Swapping residues in a nanobody against a HypC-family chaperone

The starting design is a 115-residue nanobody, modelled with its three CDRs and part of its framework against strands and loops of an archaeal HypC/HybG/HupF family hydrogenase formation chaperone. All structures here are computed, so every effect on binding is a prediction, not a measurement.

Target sequence: MCLAYPGKVVELKNKGAVALVDYGNQQREASNVLMHAKPGQWVLVQQKVIVQTLSKKEALESLDAWSEAAKEETKES

Starting nanobody: QVQLVESGGGLVQAGGSLRLSCAASGFTFPIYVAAWYRQAPGKEREWVAAILVVGGETKYADSVKGRFTISRDNAKNTVYLQMNSLKPEDTAVYYCYVYSDRDYWGQGTQVTVSA

Backbone model:
Amino acid sequence: MCLAYPGKVVELKNKGAVALVDYGNQQREASNVLMHAKPGQWVLVQQKVIVQTLSKKEALESLDAWSEAAKEETKES
Amino acid sequence: QVQLVESGGGLVQAGGSLRLSCAASGFTFPIYVAAWYRQAPGKEREWVAAILVVGGETKYADSVKGRFTISRDNAKNTVYLQMNSLKPEDTAVYYCYVYSDRDYWGQGTQVTVSA
Repeated sequence: MCLAYPGKVVELKNKGAVALVDYGNQQREASNVLMHAKPGQWVLVQQKVIVQTLSKKEALESLDAWSEAAKEETKES
Repeated sequence: QVQLVESGGGLVQAGGSLRLSCAASGFTFPIYVAAWYRQAPGKEREWVAAILVVGGETKYADSVKGRFTISRDNAKNTVYLQMNSLKPEDTAVYYCYVYSDRDYWGQGTQVTVSA
């Protein structure tokens, strides 16, 4: 589930109104009319809309948090 | 059949107000975000405002902040742009935009602000 998983904008389409967002081995389109993110920026996407831009530091912290959540899932406490 | 129908444009004196409406119909997928764009003669189409459908967060171009308000009536599936303190520089064709299963554009409504 990637509802709040950070993605990186790799391409803009339709004069910037749509962004192609890369999550690693998966890329998905999202609306860019709220935040106007630029290529290379990290973003959060909810319901096909870029709703937040992240600094590189913030994105890495979020990815670390997701990685820690994955470890907790595999421990099955 | 998907339709975006804009209304409320017209001629107004500087300092006046207009309210644009954009009625969305025929969508089988949710609308996630709505926006208004405008295009003045001889210029590129520019973004004016956007509203996130869930939660209602809004954003505005610097040129319209404090004068324009985007809003949405969830029950009517309609997006509005309240334009106050209008200036001749606001003269343009205003386009409604939504993102659902893909992006959709209205056909535009003319706003003319006379000195």

Numbering runs sequentially along each chain, without an antibody scheme. The target's Val33 lies among the binder's Val33, Ala35, Tyr37, Ala50 and Tyr97, and its backbone hydrogen-bonds to binder Trp47. Binder Ala50, Leu52 and Lys59 meet target Leu34. Binder Tyr32 rests against target Gln47 and Lys48, binder Tyr99 spans target Val18, Ser31 and Lys48, and binder Asp103 hydrogen-bonds to target Asn14. Each trial swaps binder residues in the running best, initially this design.

1. Q: Do Lys59 to Gln and Ser100 to Asp weaken or strengthen the predicted grip? A: They weaken it greatly. Lys59 in CDR2 lies against target Leu34, while Ser100 in CDR3 only grazes target Lys48. The variant has no reliable placement on the target. Aspartate might seem a good partner for that lysine, but any benefit fails to show in this pair.

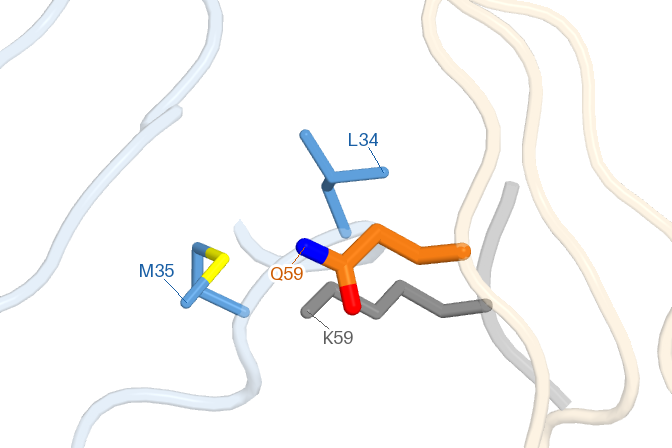
Lys59 to Gln near target Leu34 and Met35, with the old side chain gray, the new one orange and the target's residues blue. These views use one predicted model apiece and draw its polar contacts as dashes; some don't hold up in repeat predictions, and the text doesn't count them.

2. Q: Would Asp103 to Gly be expected to mature affinity? A: No, predicted affinity erodes sharply. This CDR3 aspartate hydrogen-bonds to target Asn14, and with glycine the model cannot settle on a binding position. Losing the bond is a likely cause, though glycine may also loosen the loop.

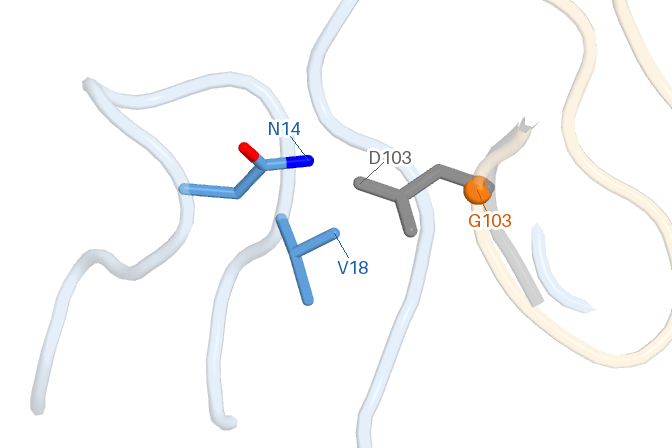
Asp103 to Gly near target Asn14 and Val18.

3. Q: Would dropping Tyr32 to Gln with Asp101 to Leu from the panel mean missing a better binder? A: No, predicted binding declines steeply. The CDR1 tyrosine rests on target Gln47 and Lys48, and Asp101 in CDR3 brushes the same lysine. The pair removes both a ring and a negative charge beside it, and no dependable complex emerges. Either loss could matter.

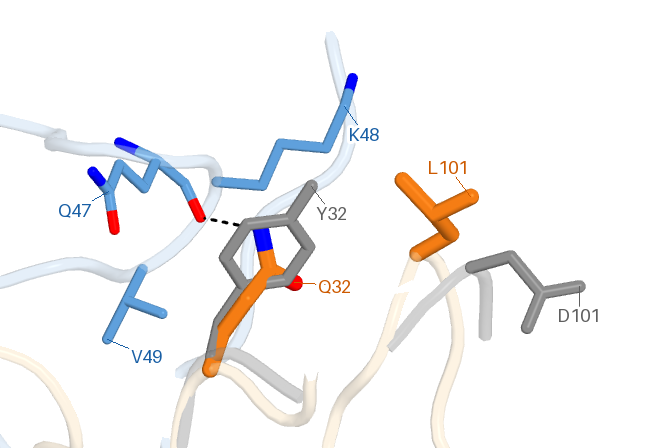
Tyr32 to Gln and Asp101 to Leu near target Gln47, Lys48 and Val49.

4. Q: Is the Ala50 to Ile variant a stronger predicted binder than the running best? A: No, it is far weaker. Ala50 in CDR2 fits against target Val33 and Leu34, and with isoleucine the docking becomes uncertain. A greasy side chain suits these neighbours, so the trouble is probably a lack of room.

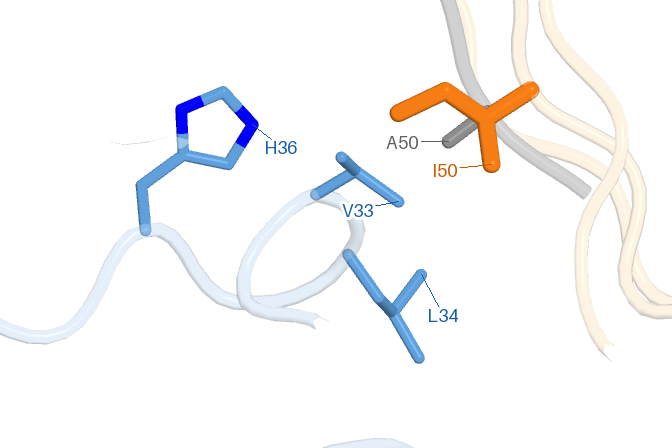
Ala50 to Ile near target Val33, Leu34 and His36.

5. Q: Before I order Tyr32 to Phe with Val54 to Asp, does the pair hurt predicted binding? A: No, it is essentially neutral. Phenylalanine keeps the contacts with target Gln47 and Lys48, suggesting that the tyrosine hydroxyl is dispensable. Position 54 in CDR2 only skims target Gln47 with either side chain. The starting design remains the running best.

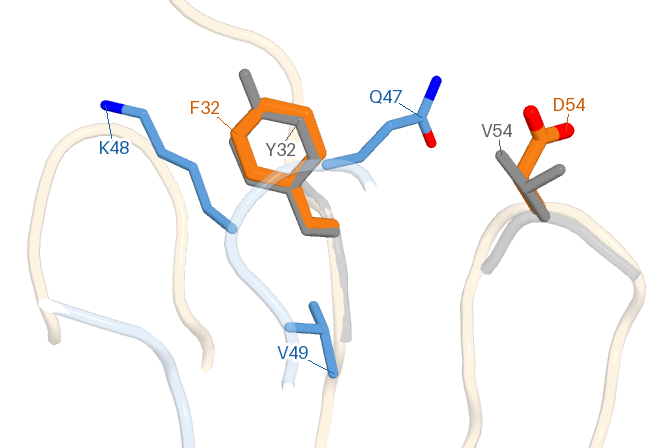
Tyr32 to Phe and Val54 to Asp near target Gln47, Lys48 and Val49.

6. Q: Do Glu57 to Trp and Ser100 to Asn loosen or tighten the modelled grip? A: They loosen it severely. Glu57 in CDR2 has only glancing contact with target Leu34, as Ser100 does with target Lys48, yet the variant finds no convincing fit. Tryptophan's bulk or a disturbed CDR3 could be responsible, but the old contacts offer little explanation.

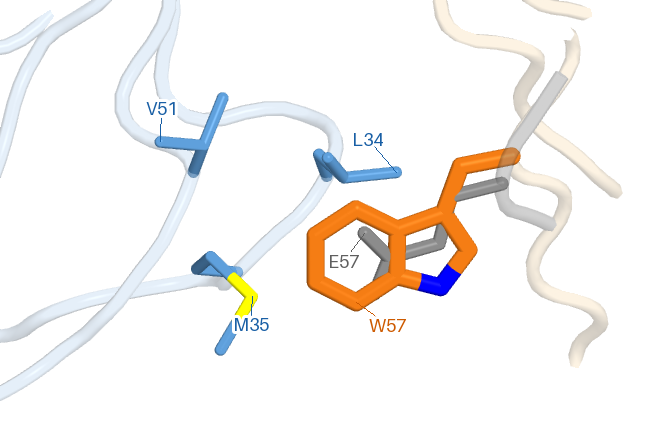
Glu57 to Trp near target Leu34, Met35 and Val51.

7. Q: Would Tyr97 to Glu count as an affinity-maturing swap in the model? A: Yes, predicted affinity improves. The CDR3 tyrosine lies against target Ala17 and Val33, whereas glutamate only brushes that valine. Meanwhile, binder framework residue Trp105 comes to rest on target Ala17. Removing the ring may let this part of the nanobody seat better, with nothing to suggest that the charge itself helps. Glu97 joins the running best.

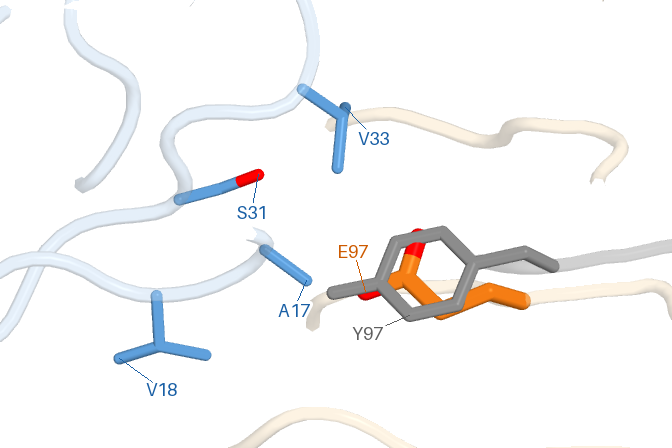
Tyr97 to Glu near target Ala17, Val18, Ser31 and Val33.

8. Q: If I leave out Glu57 to Asp with Ser100 to Arg, do I miss a better binder? A: No, predicted binding falls a long way. The old residues just reach target Leu34 and Lys48, respectively, and the variant cannot be placed with confidence. Arginine could repel that lysine, but neutral and acidic replacements of Ser100 also appear in poorly rated pairs, so charge is a doubtful explanation.

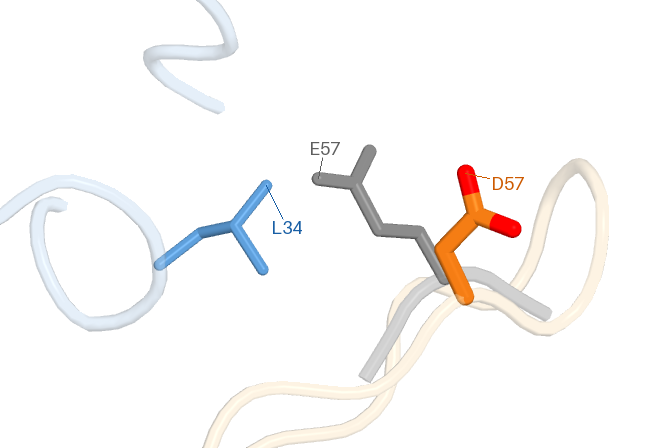
Glu57 to Asp near target Leu34, with the variant laid onto the earlier design's pose.

9. Q: Is the variant with Glu97 to Ser and Ser100 to Lys predicted to bind more strongly than the running best? A: No, much more weakly. Light contacts with target Val33 and Lys48 give way to an unresolved binding mode. Ser100 is again involved, hinting that a small residue there supports the shape of CDR3, although it is never swapped alone.

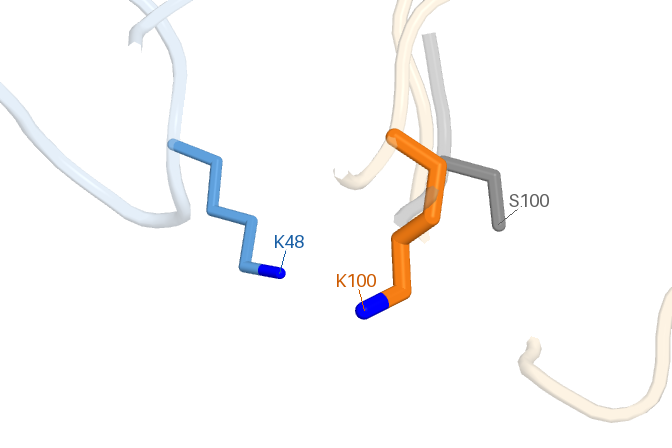
Ser100 to Lys near target Lys48, with the variant laid onto the earlier design's pose.

10. Q: Before Tyr32 to Leu with Glu57 to Gln goes on the order sheet, is it expected to hurt binding? A: Yes, predicted binding suffers badly. Leucine only skims target Gln47, Lys48 and Val49, where tyrosine sits firmly against the first two. Gln57 makes closer contact with target Leu34 than glutamate does. The thinner contact at position 32 seems the likelier cause, though the swaps are not separated.

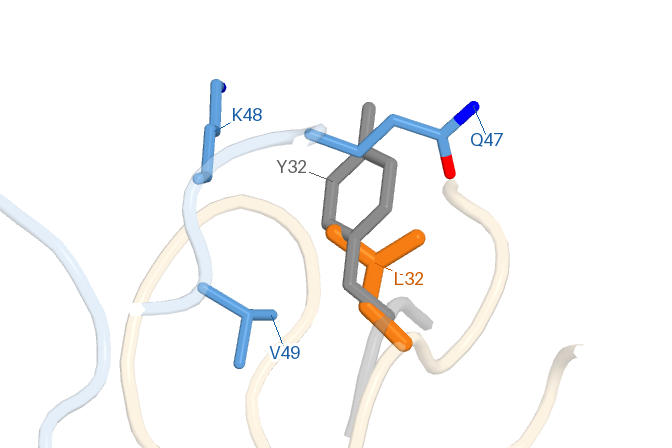
Tyr32 to Leu near target Gln47, Lys48 and Val49.

11. Q: Do Val33 to Leu and Ala35 to Ser weaken or strengthen the computed hold on the target? A: They weaken it markedly. Both CDR1 residues touch the target's Val33, and binder Val33 also meets target Val49. After the swaps, no trustworthy arrangement is found. Leucine may crowd this snug, nonpolar site, while serine may bury a hydroxyl without a partner.

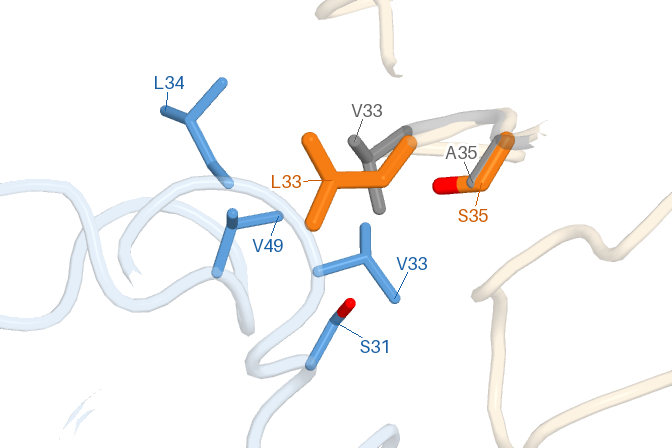
Val33 to Leu and Ala35 to Ser near target Ser31, Val33, Leu34 and Val49, with the variant laid onto the earlier design's pose.

12. Q: Would Phe29 to Ser with Tyr32 to Asn be expected to mature affinity? A: Yes, predicted affinity rises. Position 29 in CDR1 has no lasting target contact before or after. Asn32 gives up tyrosine's contact with target Lys48, but stays against target Gln47 and hydrogen-bonds to its backbone. Binder Leu52 also regains contact with target Val51. The short amide plausibly has the right reach for that backbone, though Ser29 could help indirectly. Both swaps enter the running best.

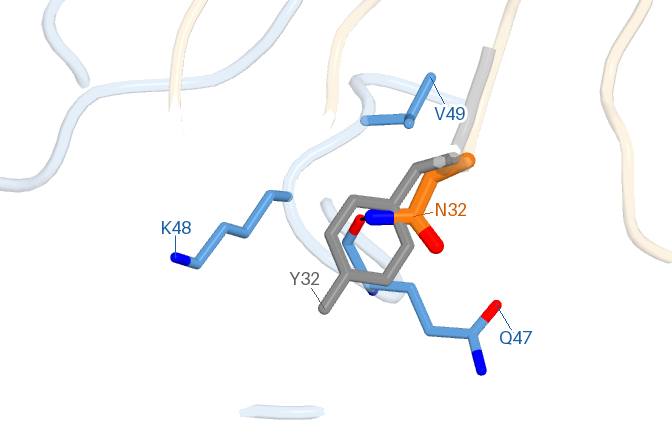
Tyr32 to Asn near target Gln47, Lys48 and Val49.

13. Q: Would cutting Asn32 to Leu with Leu52 to Gly from the panel cost me a better binder? A: No, predicted binding drops heavily. Leucine's side chain cannot replace the hydrogen bond to target Gln47, and glycine strips CDR2 of the side chain covering target Leu34, Val49 and Val51. The model no longer locates the nanobody reliably, and either loss might be enough.

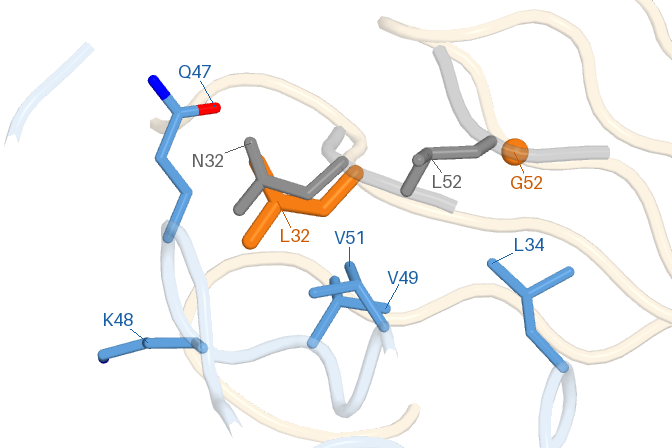
Asn32 to Leu and Leu52 to Gly near target Leu34, Gln47, Lys48, Val49 and Val51.

14. Q: Does the variant with Ala35 to Trp and Tyr99 to Lys bind more strongly than the running best in the model? A: No, far more weakly. Ala35 sits against target Val33, while Tyr99 in CDR3 now covers target Val18, Ala30, Ser31 and Lys48. The variant yields no credible complex. Tryptophan probably overfills the alanine's space, and lysine trades a broad ring for a positive charge near the target's own.

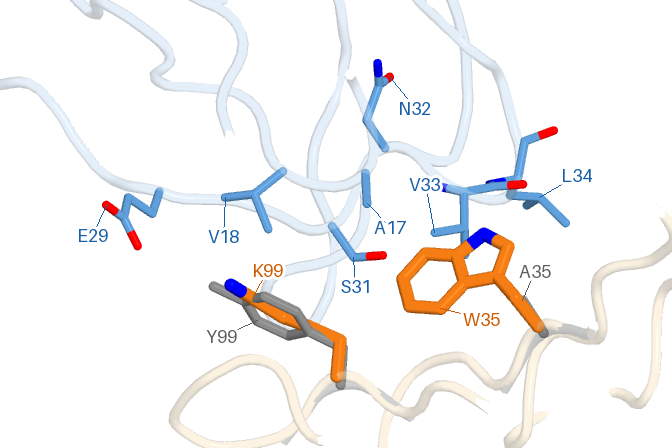
Tyr99 to Lys and Ala35 to Trp near target Val18, Ser31, Val33 and Leu34, with the variant laid onto the earlier design's pose.

15. Q: Before I order Thr58 to Lys, does it harm predicted binding? A: No, it makes essentially no difference. Neither side chain at this CDR2 position keeps in touch with the target, which probably explains the tolerance. Binder Tyr99 loses contact with target Val18 at no evident cost. The running best keeps Thr58.

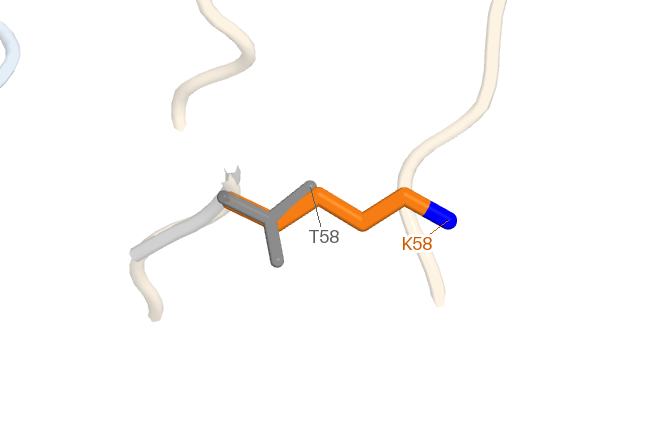
Thr58 to Lys, with no target residue close enough to be drawn.

16. Q: Does Leu52 to Phe weaken or strengthen the predicted grip? A: It weakens it drastically. Leucine nestles among target Leu34, Val49 and Val51, and with phenylalanine the nanobody's position is left in doubt. Both are hydrophobic, so this patch seems to select for size and shape as well.

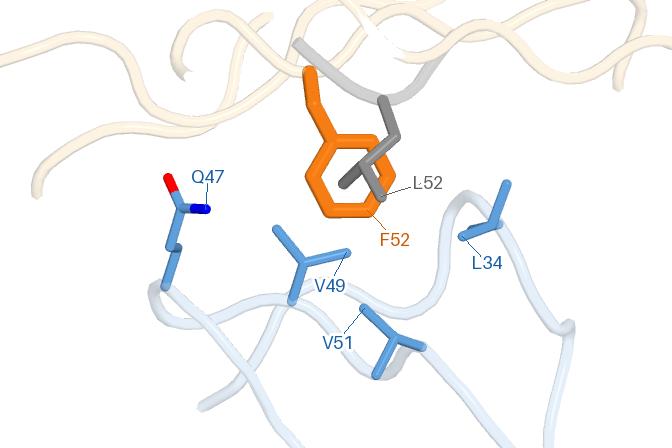
Leu52 to Phe near target Leu34, Gln47, Val49 and Val51.

17. Q: Would Glu57 to Leu with Glu97 to Thr be considered affinity-maturing? A: Yes, predicted affinity increases. Leu57 grazes target Leu34 just as glutamate does, Thr97 makes no steady target contact, and binder Tyr99 slips off target Val18. These contacts do not explain the gain. Removing negative charges beside nonpolar target Leu34 and Val33 may make the surface easier to bury. Both swaps are carried into the running best.

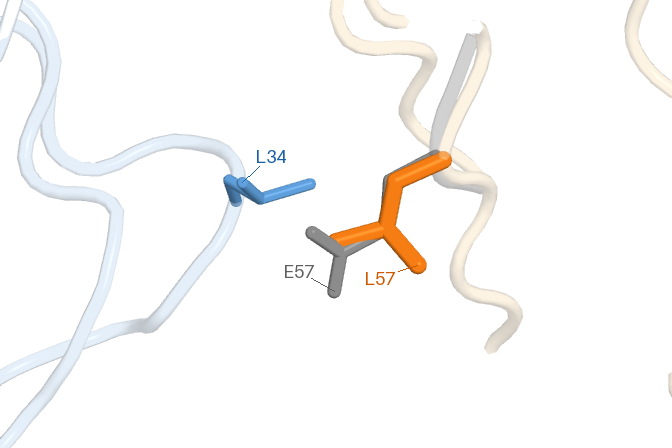
Glu57 to Leu near target Leu34.

18. Q: Would skipping Ala50 to Ile with Tyr99 to Gln mean missing a better binder? A: No, predicted binding is much poorer. Ala50 contacts target Val33 and Leu34, and Tyr99 contacts target Ala30, Ser31 and Lys48, but the variant has no well-defined docking position. Ile50 is already very damaging alone in trial 4, so this says little about Gln99.

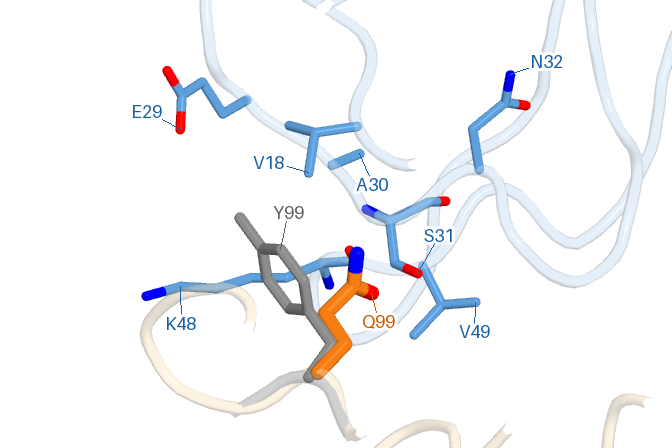
Tyr99 to Gln near target Ala30, Ser31 and Lys48, with the variant laid onto the earlier design's pose.

The overall best is the design from trial 17. It differs from the start by Phe29 to Ser, Tyr32 to Asn, Glu57 to Leu and Tyr97 to Thr, and is predicted to bind far better, with a confidently modelled interface.

Final nanobody: QVQLVESGGGLVQAGGSLRLSCAASGFTSPINVAAWYRQAPGKEREWVAAILVVGGLTKYADSVKGRFTISRDNAKNTVYLQMNSLKPEDTAVYYCTVYSDRDYWGQGTQVTVSA

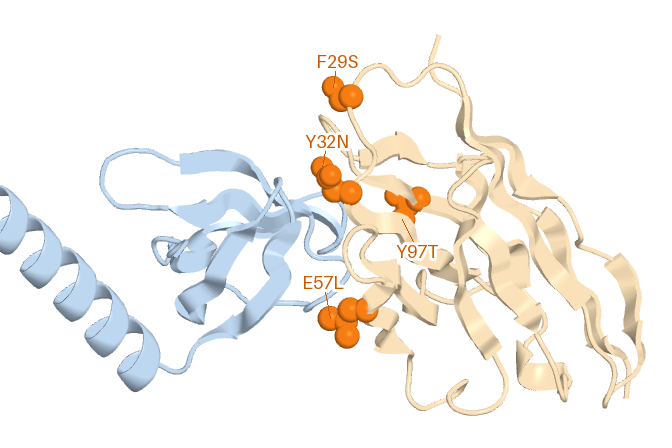
The whole final complex, with the target pale blue, the binder pale orange and the side chains that differ from the start as orange spheres.

What does this target want from a binder? The predictions favor a close, nonpolar fit around its Val33, Leu34, Val49 and Val51. That means small binder residues at Val33, Ala35 and Ala50, leucine at 52, and the aromatic framework residues Tyr37 and Trp47, with Lys59 alongside target Leu34.

Around that core, the favored design makes hydrogen bonds from binder Asn32 to the target's Gln47 backbone, from Trp47 to its Val33 backbone, from Arg45 to its Asn14 backbone and from Asp103 to Asn14. Binder Tyr99 covers target Ala30, Ser31 and Lys48. The predictions also prefer something smaller than tyrosine at 97, apparently letting binder Trp105 reach target Ala17, and uncharged Leu57 and Thr97 as a pair.

The clearest things to avoid, according to the models, are extra bulk at binder positions 50 and 52 and the loss of Asp103. Replacing Val33, Ala35, Lys59, Tyr99 or Ser100, or putting leucine or glutamine at 32, also looks risky, though that evidence comes only from paired swaps.